The target is the alpha subunit of class Ia (aerobic) ribonucleotide reductase.

Target sequence: MLPNKEDWSFVCDLSSMNLVKYDEWKHTDAVETLVYFLDAVMSEFIRDLESLRDSKEKDKQEAFKFMERAYNFSVENRALGIGVLGYHSYLQSKLIPFESIKASQINEEIFKLLKEKTYKASEQLAKLYGEPSILKGYGRRNSCLMAVAP

Starting binder: QSEKRLEEIAPRLARLFLLAVRLRAAARAKEDGDDDADVDDEDVDKKFFYFVDWMHFASSFLGFDDDDDGEELAALILPNLRELRRRSQ

The predicted pose of the binder on its target:
């Protein structure tokens, strides 16, 4: 028996930074801004679902029932997934071989920078708007911030 | 019909993007001990172009098909973003 969508209550906002432009944005607050944007999109999604739930129209109430598990997961987690695209293009533009020590150092730098900036932004948003239930007491807005980093 | 959905979604995303830029600028000003948080038009455009793979998940929930090119959505967001800035001046 194949699992259905209701058994998979995972909901996540996904976006990526353009690594071709890494040298331009690495010392700016662009990463923090992306977190703020994705969190706002998550809030908009939650509000749209609450509008369905609270509508007097039967078809909208039924639509909410199909989305209810996604709604509950979103409210509890506010999960985001920030990744990168263009890593190989970035290395090529710098004439850096993929399997070099320098490539490994750049990858570690990028991962560390993304982790620091995303956590900073999530902490700021928690102060502004509160923590989701799963993160009560941890001071973060989002249960997940980065996609997978190698 | 999917083009009508993208045209409906793009203004919402532009509004949220501008909100995010403004909120982050306010936070940056507090970090620097500044009372004012200015948002430069050039800074908004730069940040818009630093992001790629726009909204695989969000487009699905806001009516954007996963098969649609994220650059097509971005091309619709950008004019909406610039219009919102013009109106706020």
């Amino acid at each position: 028996m194949l699992p259905n969508k209701e058994d998979w209550s995972f909901v996540c906002d996904l976006s990526s930074m353009n690594l071709v432009k890494y040298d331009e944005w690495k010392h700016t607050d662009a990463v923090e801004t992306l977190v703020y944007f994705l969190d706002a999109v998550m809030s908009e999604f939650i509000r749209d679902l609450e509008s369905l739930r609270d509508s007097k129209e039967k078809d909208k109430q039924e639509a909410f029932k199909f989305m209810e598990r996604a709604y509950n997961f979103s409210v509890e987690n506010r999960a985001l997934g920030i990744g990168v695209l263009g890593y190989h293009s970035y290395l090529q533009s710098k004439l850096i071989p993929f399997e070099s020590i320098k490539a490994s150092q750049i990858n570690e730098e990028i991962f560390k920078l993304l982790k620091e900036k995303t956590y900073k932004a999530s902490e700021q948003l928690a102060k502004l708007y509160g923590e989701p239930s799963i993160l009560k007491g941890y001071g973060r807005r989002n249960s997940c911030l980065m996609a997978v980093a190698p | 019909q999917s083009e009508k959905r993208l045209e409906e979604i793009a203004p919402r995303l532009a509004r949220l993007f501008l909100l995010a830029v403004r909120l982050r600028a306010a936070a940056r000003a507090k970090e620097d001990g500044d009372d004012d948080a200015d948002v430069d038009d050039e800074d908004v455009d730069k940040k818009f172009f630093y992001f790629v793979d726009w909204m695989h998940f969000a487009s699905s929930f806001l009516g954007f098909d996963d098969d649609d090119d994220g650059e097509e959505l971005a091309a619709l967001i950008l004019p909406n973003l610039r219009e919102l800035r013009r109106r706020s001046q």

All structures and outcomes here are computed predictions from a structural model, plausible but not measured by experiment.

## Step 1: Position 20

What happens with A20L in the binder's first helix? The design ranks far worse. A20 rests against the target's Y36 and F37, and with leucine there the model cannot place the binder reliably. The space beside those rings probably has room only for a small side chain.

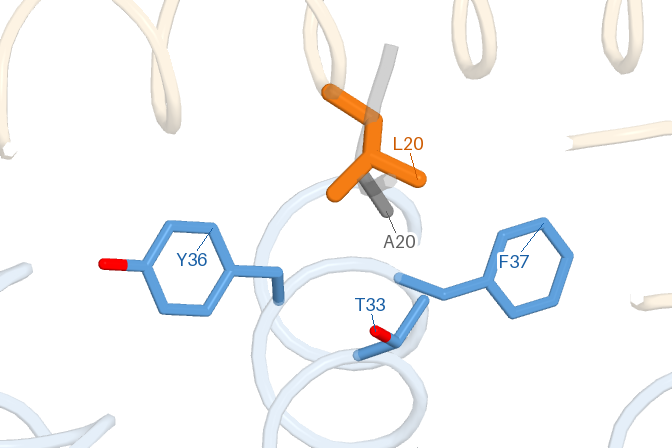
A20L beside the target's T33, Y36 and F37, with the old side chain gray, the new one orange and target residues blue. Dashes in these pictures mark polar contacts in a single prediction; only those that persist from model to model count as bonds in the text.

## Step 2: Positions 17, 20 and 23

How do F17V, A20D and L23A fare together? Predicted binding is sharply reduced, and no dependable pose remains. The original three residues cover the target's Y36 and F37. Shrinking two and charging the third plausibly spoils that hydrophobic fit, though their shares cannot be separated.

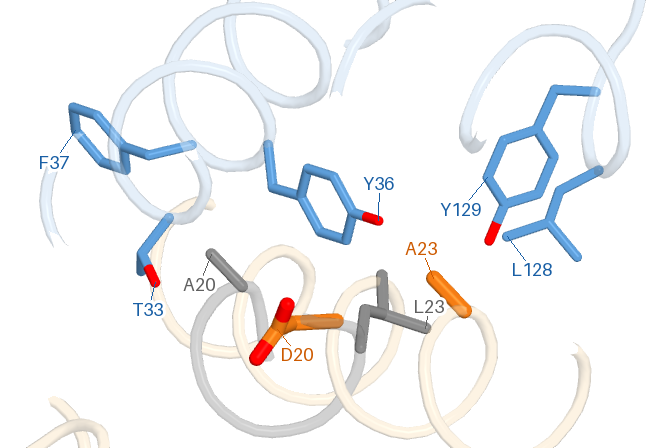
A20D and L23A near the target's T33, Y36, F37, L128 and Y129.

## Step 3: Position 57

Does F57G, in the third helix, make a difference? Predicted binding is essentially unchanged. The phenylalanine lies against the target's D13 and L14, while glycine only grazes L14. The ring seems to add little in this pose, and the starting design remains the running best.

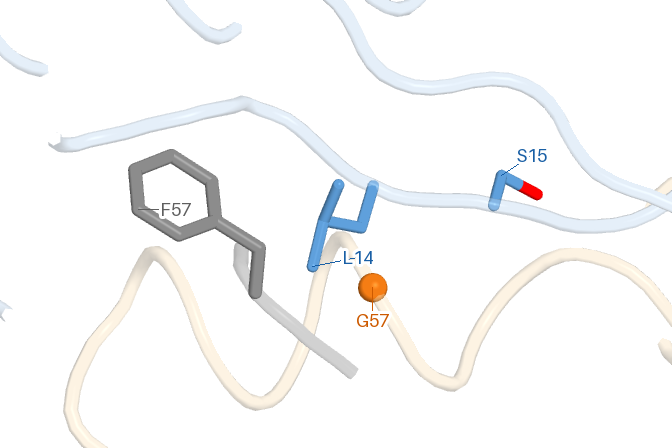
F57G by the target's L14 and S15, with the old binder overlaid on the new pose.

## Step 4: Positions 47, 50 and 60

What about K47L, Y50L and S60A? The design ranks better and becomes the running best. In the second helix, L47 gives up the lysine's salt bridge to the target's D29 but keeps touching A30 and T33. L50 retains only the target's W25 from the tyrosine's wider set of contacts. Position 60 has no stable contact before or after.

The binder also shifts, bringing its R5, E8 and I9 against the target's D7, M1 and F10, respectively. The gain may come from this reseating, but no single edit can claim it.

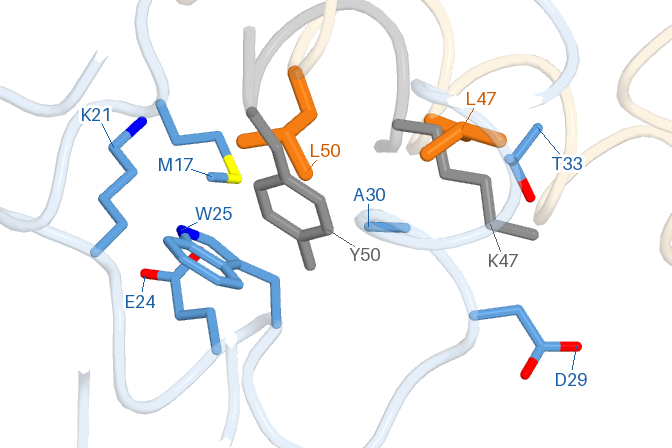
Y50L and K47L among the target's M17, K21, E24, W25, D29, A30 and T33.

## Step 5: Positions 12, 23 and 24

Where do R12K, L23K and R24I lead? They are computed to be strongly unfavorable, leaving the binder's placement uncertain. In the running best, R12 forms salt bridges with the target's E44 and D48, L23 meets its Y36 and Y129, and R24 pairs with its D29. Losing that last pairing or putting a charge against the aromatic rings could each be costly.

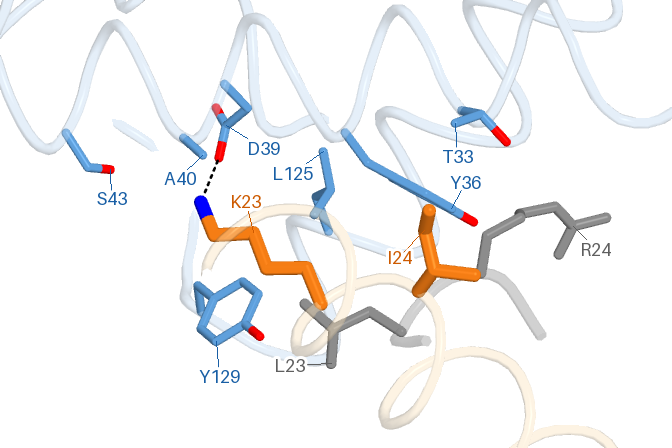
R24I and L23K near the target's T33, Y36, D39, A40, S43, L125 and Y129.

## Step 6: Position 13

What does L13Y do to the first helix's fit? It is predicted to impair binding. Leucine only brushes the target's W8, F10, V11 and F37. Tyrosine settles against V41, but the binder moves and its R5, E8 and I9 lose their new contacts. The larger ring may gain its own contact at their expense.

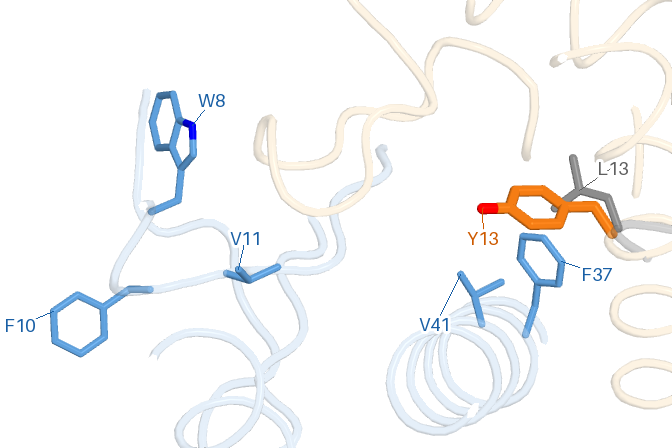
L13Y with the target's W8, F10, V11, F37 and V41.

## Step 7: Positions 31, 50 and 56

How does the model judge E31S, L50N and H56Y? The combination ranks worse. Position 31 loses a salt bridge to the target's K120 and a hydrogen bond to Q124, and position 50 lets go of the target's W25. In a shifted pose, Y56 gains contact with the target's S16, N18 and L85, including a backbone hydrogen bond to S16. That apparently does not cover the losses.

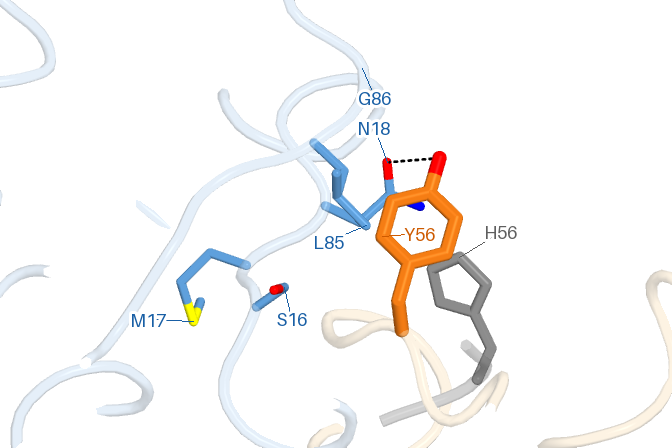
H56Y along the target's S16, M17, N18, L85 and G86, with the old binder overlaid on the new pose.

## Step 8: Positions 13, 27 and 28

What comes of L13D, A27V and R28Q? The calculation strongly disfavors them and finds no trustworthy pose. Aspartate brings a charge to L13's hydrophobic surroundings, valine adds bulk near the target's Y36 and Q124, and glutamine cannot keep R28's salt bridge to the target's D29. Any of these might be responsible.

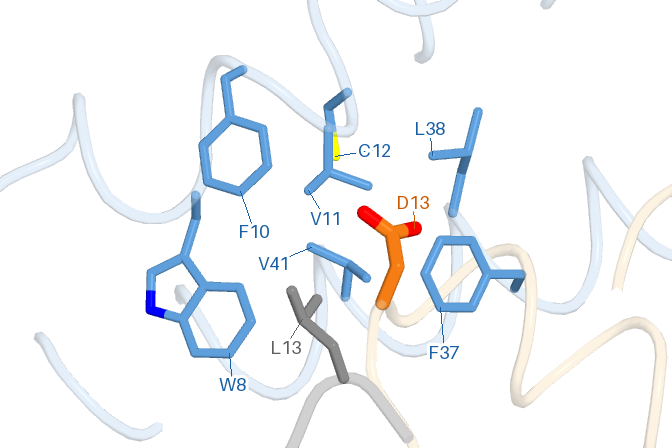
L13D near the target's W8, F10, V11, C12, F37, L38 and V41, with the variant overlaid on the earlier pose.

## Step 9: Position 51

What is the effect of F51V in the second helix? Predicted binding is improved, making this the running best. Phenylalanine touches the target's T33, L34 and F37, whereas valine nestles against A30, T33 and L34.

As the pose adjusts, the binder's V52, W54 and F57 all reach the target's F37, although its R5, E8 and I9 lose the contacts from step 4. The smaller side chain seems to free F37 for its neighbors to gather around.

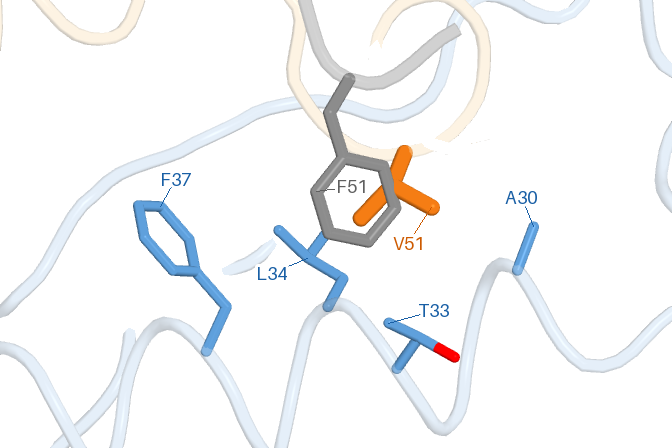
F51V against the target's A30, T33, L34 and F37.

## Step 10: Positions 54, 59 and 74

How do W54G, S59K and A74I compare with the running best? Predicted binding is reduced. Glycine trades the tryptophan's contact with the target's F37 for a backbone hydrogen bond to S16, and the binder's V52 leaves F37 too. Positions 59 and 74 have no lasting target contact either way, so the thinner cover on F37 is a likely, though unisolated, cause.

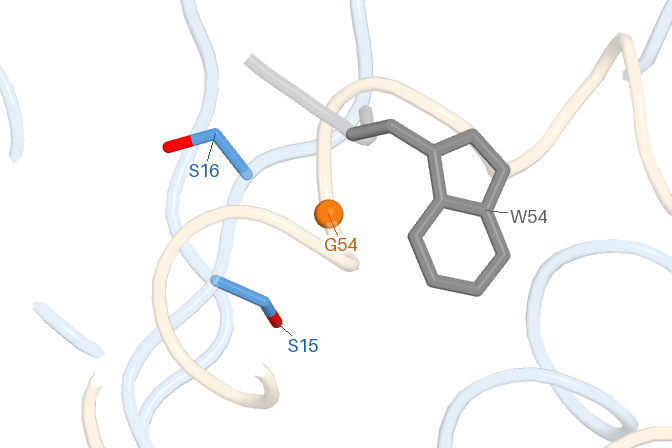
W54G by the target's S15 and S16, with the old binder overlaid on the new pose.

## Step 11: Position 24

What follows from R24G alone? The design ranks far worse, with no reliable placement. The arginine forms salt bridges with the target's D29 and E32, lies along Y36 and hydrogen-bonds to Q124, despite the like charge of K120 nearby. Glycine offers none of this and may also loosen the first helix.

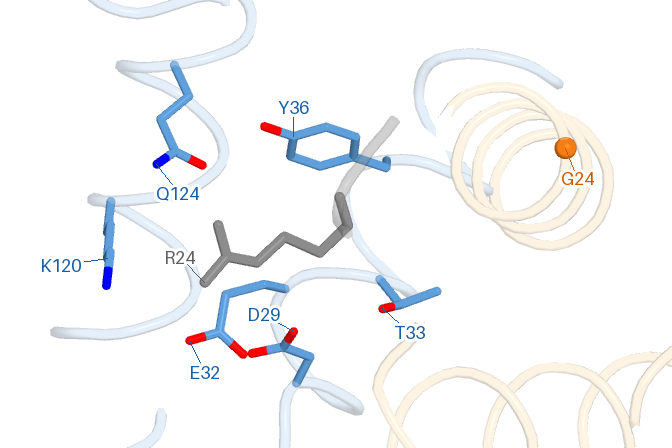
R24G amid the target's D29, E32, T33, Y36, K120 and Q124, with the variant overlaid on the earlier pose.

## Step 12: Positions 16, 31 and 51

What do L16R, E31L and V51I bring? They are predicted to impair binding greatly. R16 gains a salt bridge to the target's E44, but loses leucine's contact with V41 and sets a charge beside F37 and A40. L31 still touches the target's Q124, without the hydrogen bond or the salt bridge to K120. I51 keeps valine's partners, yet the binder's V52 comes off the target's F37. One new ion pair seems poor compensation.

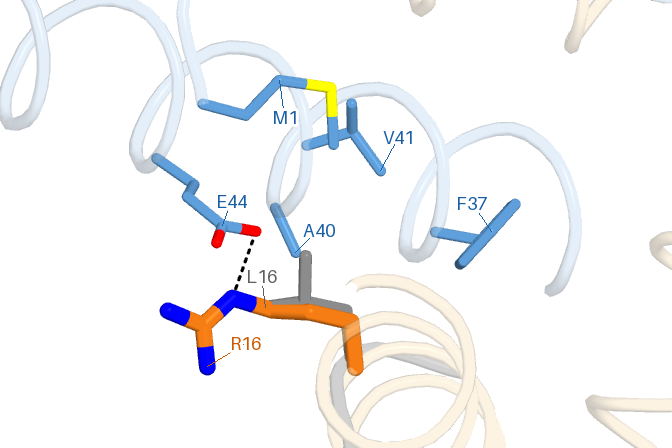
L16R with the target's M1, F37, A40, V41 and E44.

## Step 13: Positions 24, 52 and 57

How does the binder respond to R24Y, V52F and F57G? Predicted binding is greatly reduced, and the model settles on no convincing pose. Tyrosine cannot make R24's salt bridges, and phenylalanine may crowd V52's place on the target's F37. F57G was neutral in step 3, but F57 now contacts the target's F37, L38 and V41, so removing it may cost more.

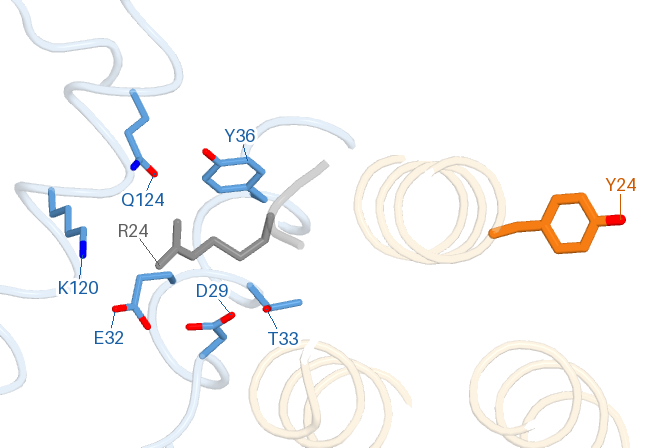
R24Y amid the target's D29, E32, T33, Y36, K120 and Q124, with the variant overlaid on the earlier pose.

## Step 14: Positions 51, 56 and 62

And V51I with H56F and L62F? This set is computed to be highly unfavorable. I51 keeps the target's T33 and L34 but loses A30. Both phenylalanines replace residues that only skim the target, and neither finds a stable contact. The pose shifts, and the binder's V52 leaves the target's F37, as in step 12. Extra bulk at 51 is therefore a suspect, though isoleucine is never tried alone.

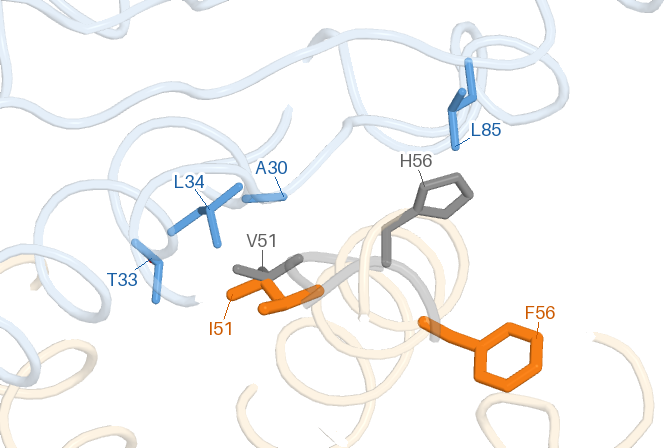
V51I and H56F near the target's A30, T33, L34 and L85.

## Step 15: Position 58

Does A58N, in the third helix, change the ranking? It ranks worse. Alanine has no stable target contact, and asparagine only brushes the target's F10, V11, D13 and L14. The binder nevertheless moves, taking its V52 and W54 off the target's F37 and its V51 off T33. The larger polar side chain may nudge this region out of place.

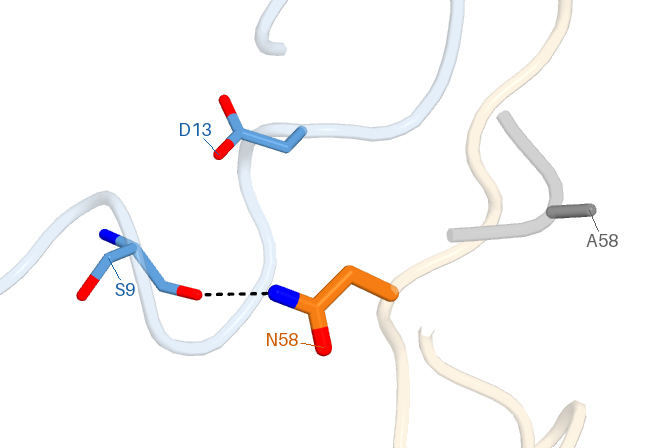
A58N by the target's S9 and D13, with the old binder overlaid on the new pose.

## Step 16: Positions 9, 16 and 60

What results from I9L, L16I and A60E? They are heavily disfavored by the calculation, and the binder adopts a different pose. Position 16 leaves the target's F37, A40, V41 and E44 for L14. Position 9 moves from the fringe of the target's M1 to F37, and position 60 loses the target's L14. With so much rearranged, the contacts do not single out a cause.

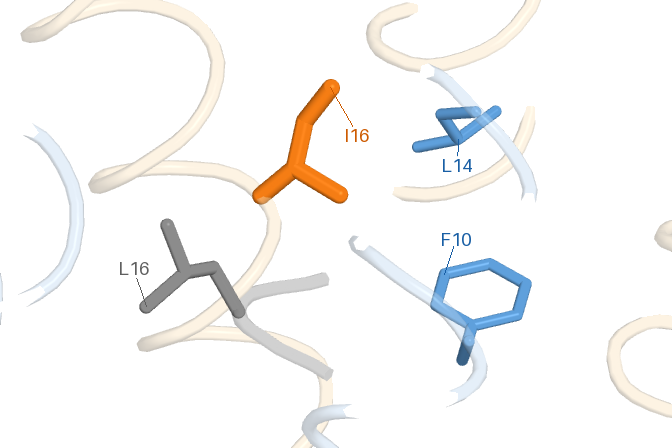
L16I near the target's F10 and L14, with the old binder overlaid on the new pose.

## What the target wants

The best design overall comes from step 9 and carries K47L, Y50L, S60A and F51V. It ranks far better than the start, with a confidently predicted interface.

Final binder: QSEKRLEEIAPRLARLFLLAVRLRAAARAKEDGDDDADVDDEDVDKLFFLVVDWMHFASAFLGFDDDDDGEELAALILPNLRELRRRSQ

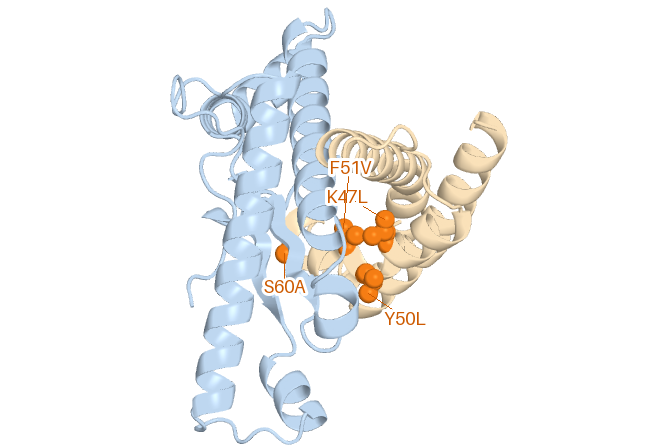
The final complex, with the target pale blue, the binder pale orange and side chains that differ from the start as orange spheres.

The predictions favor a close hydrophobic fit around the target's Y36, F37 and V41. The binder supplies L13, L16, F17, A20 and L23 from its first helix, joined by V52, W54 and F57. Size matters: alanine is preferred to leucine at 20, leucine to tyrosine at 13, and valine to phenylalanine at 51, facing the target's A30, T33 and L34. Leucines at 47 and 50 and alanine at 60 are favored as a group.

Around this core, the favored designs keep complementary charges. The binder's R24 pairs with the target's D29 and E32, and every variant that replaces it ranks far worse. Its R12 pairs with the target's E44 and D48, R28 with D29, and E31 with K120, though these three are only edited alongside other positions.

The calculations argue against added bulk at binder positions 13, 20 and 58, and, less directly, against charges in the hydrophobic patch or edits that uncover the target's F37.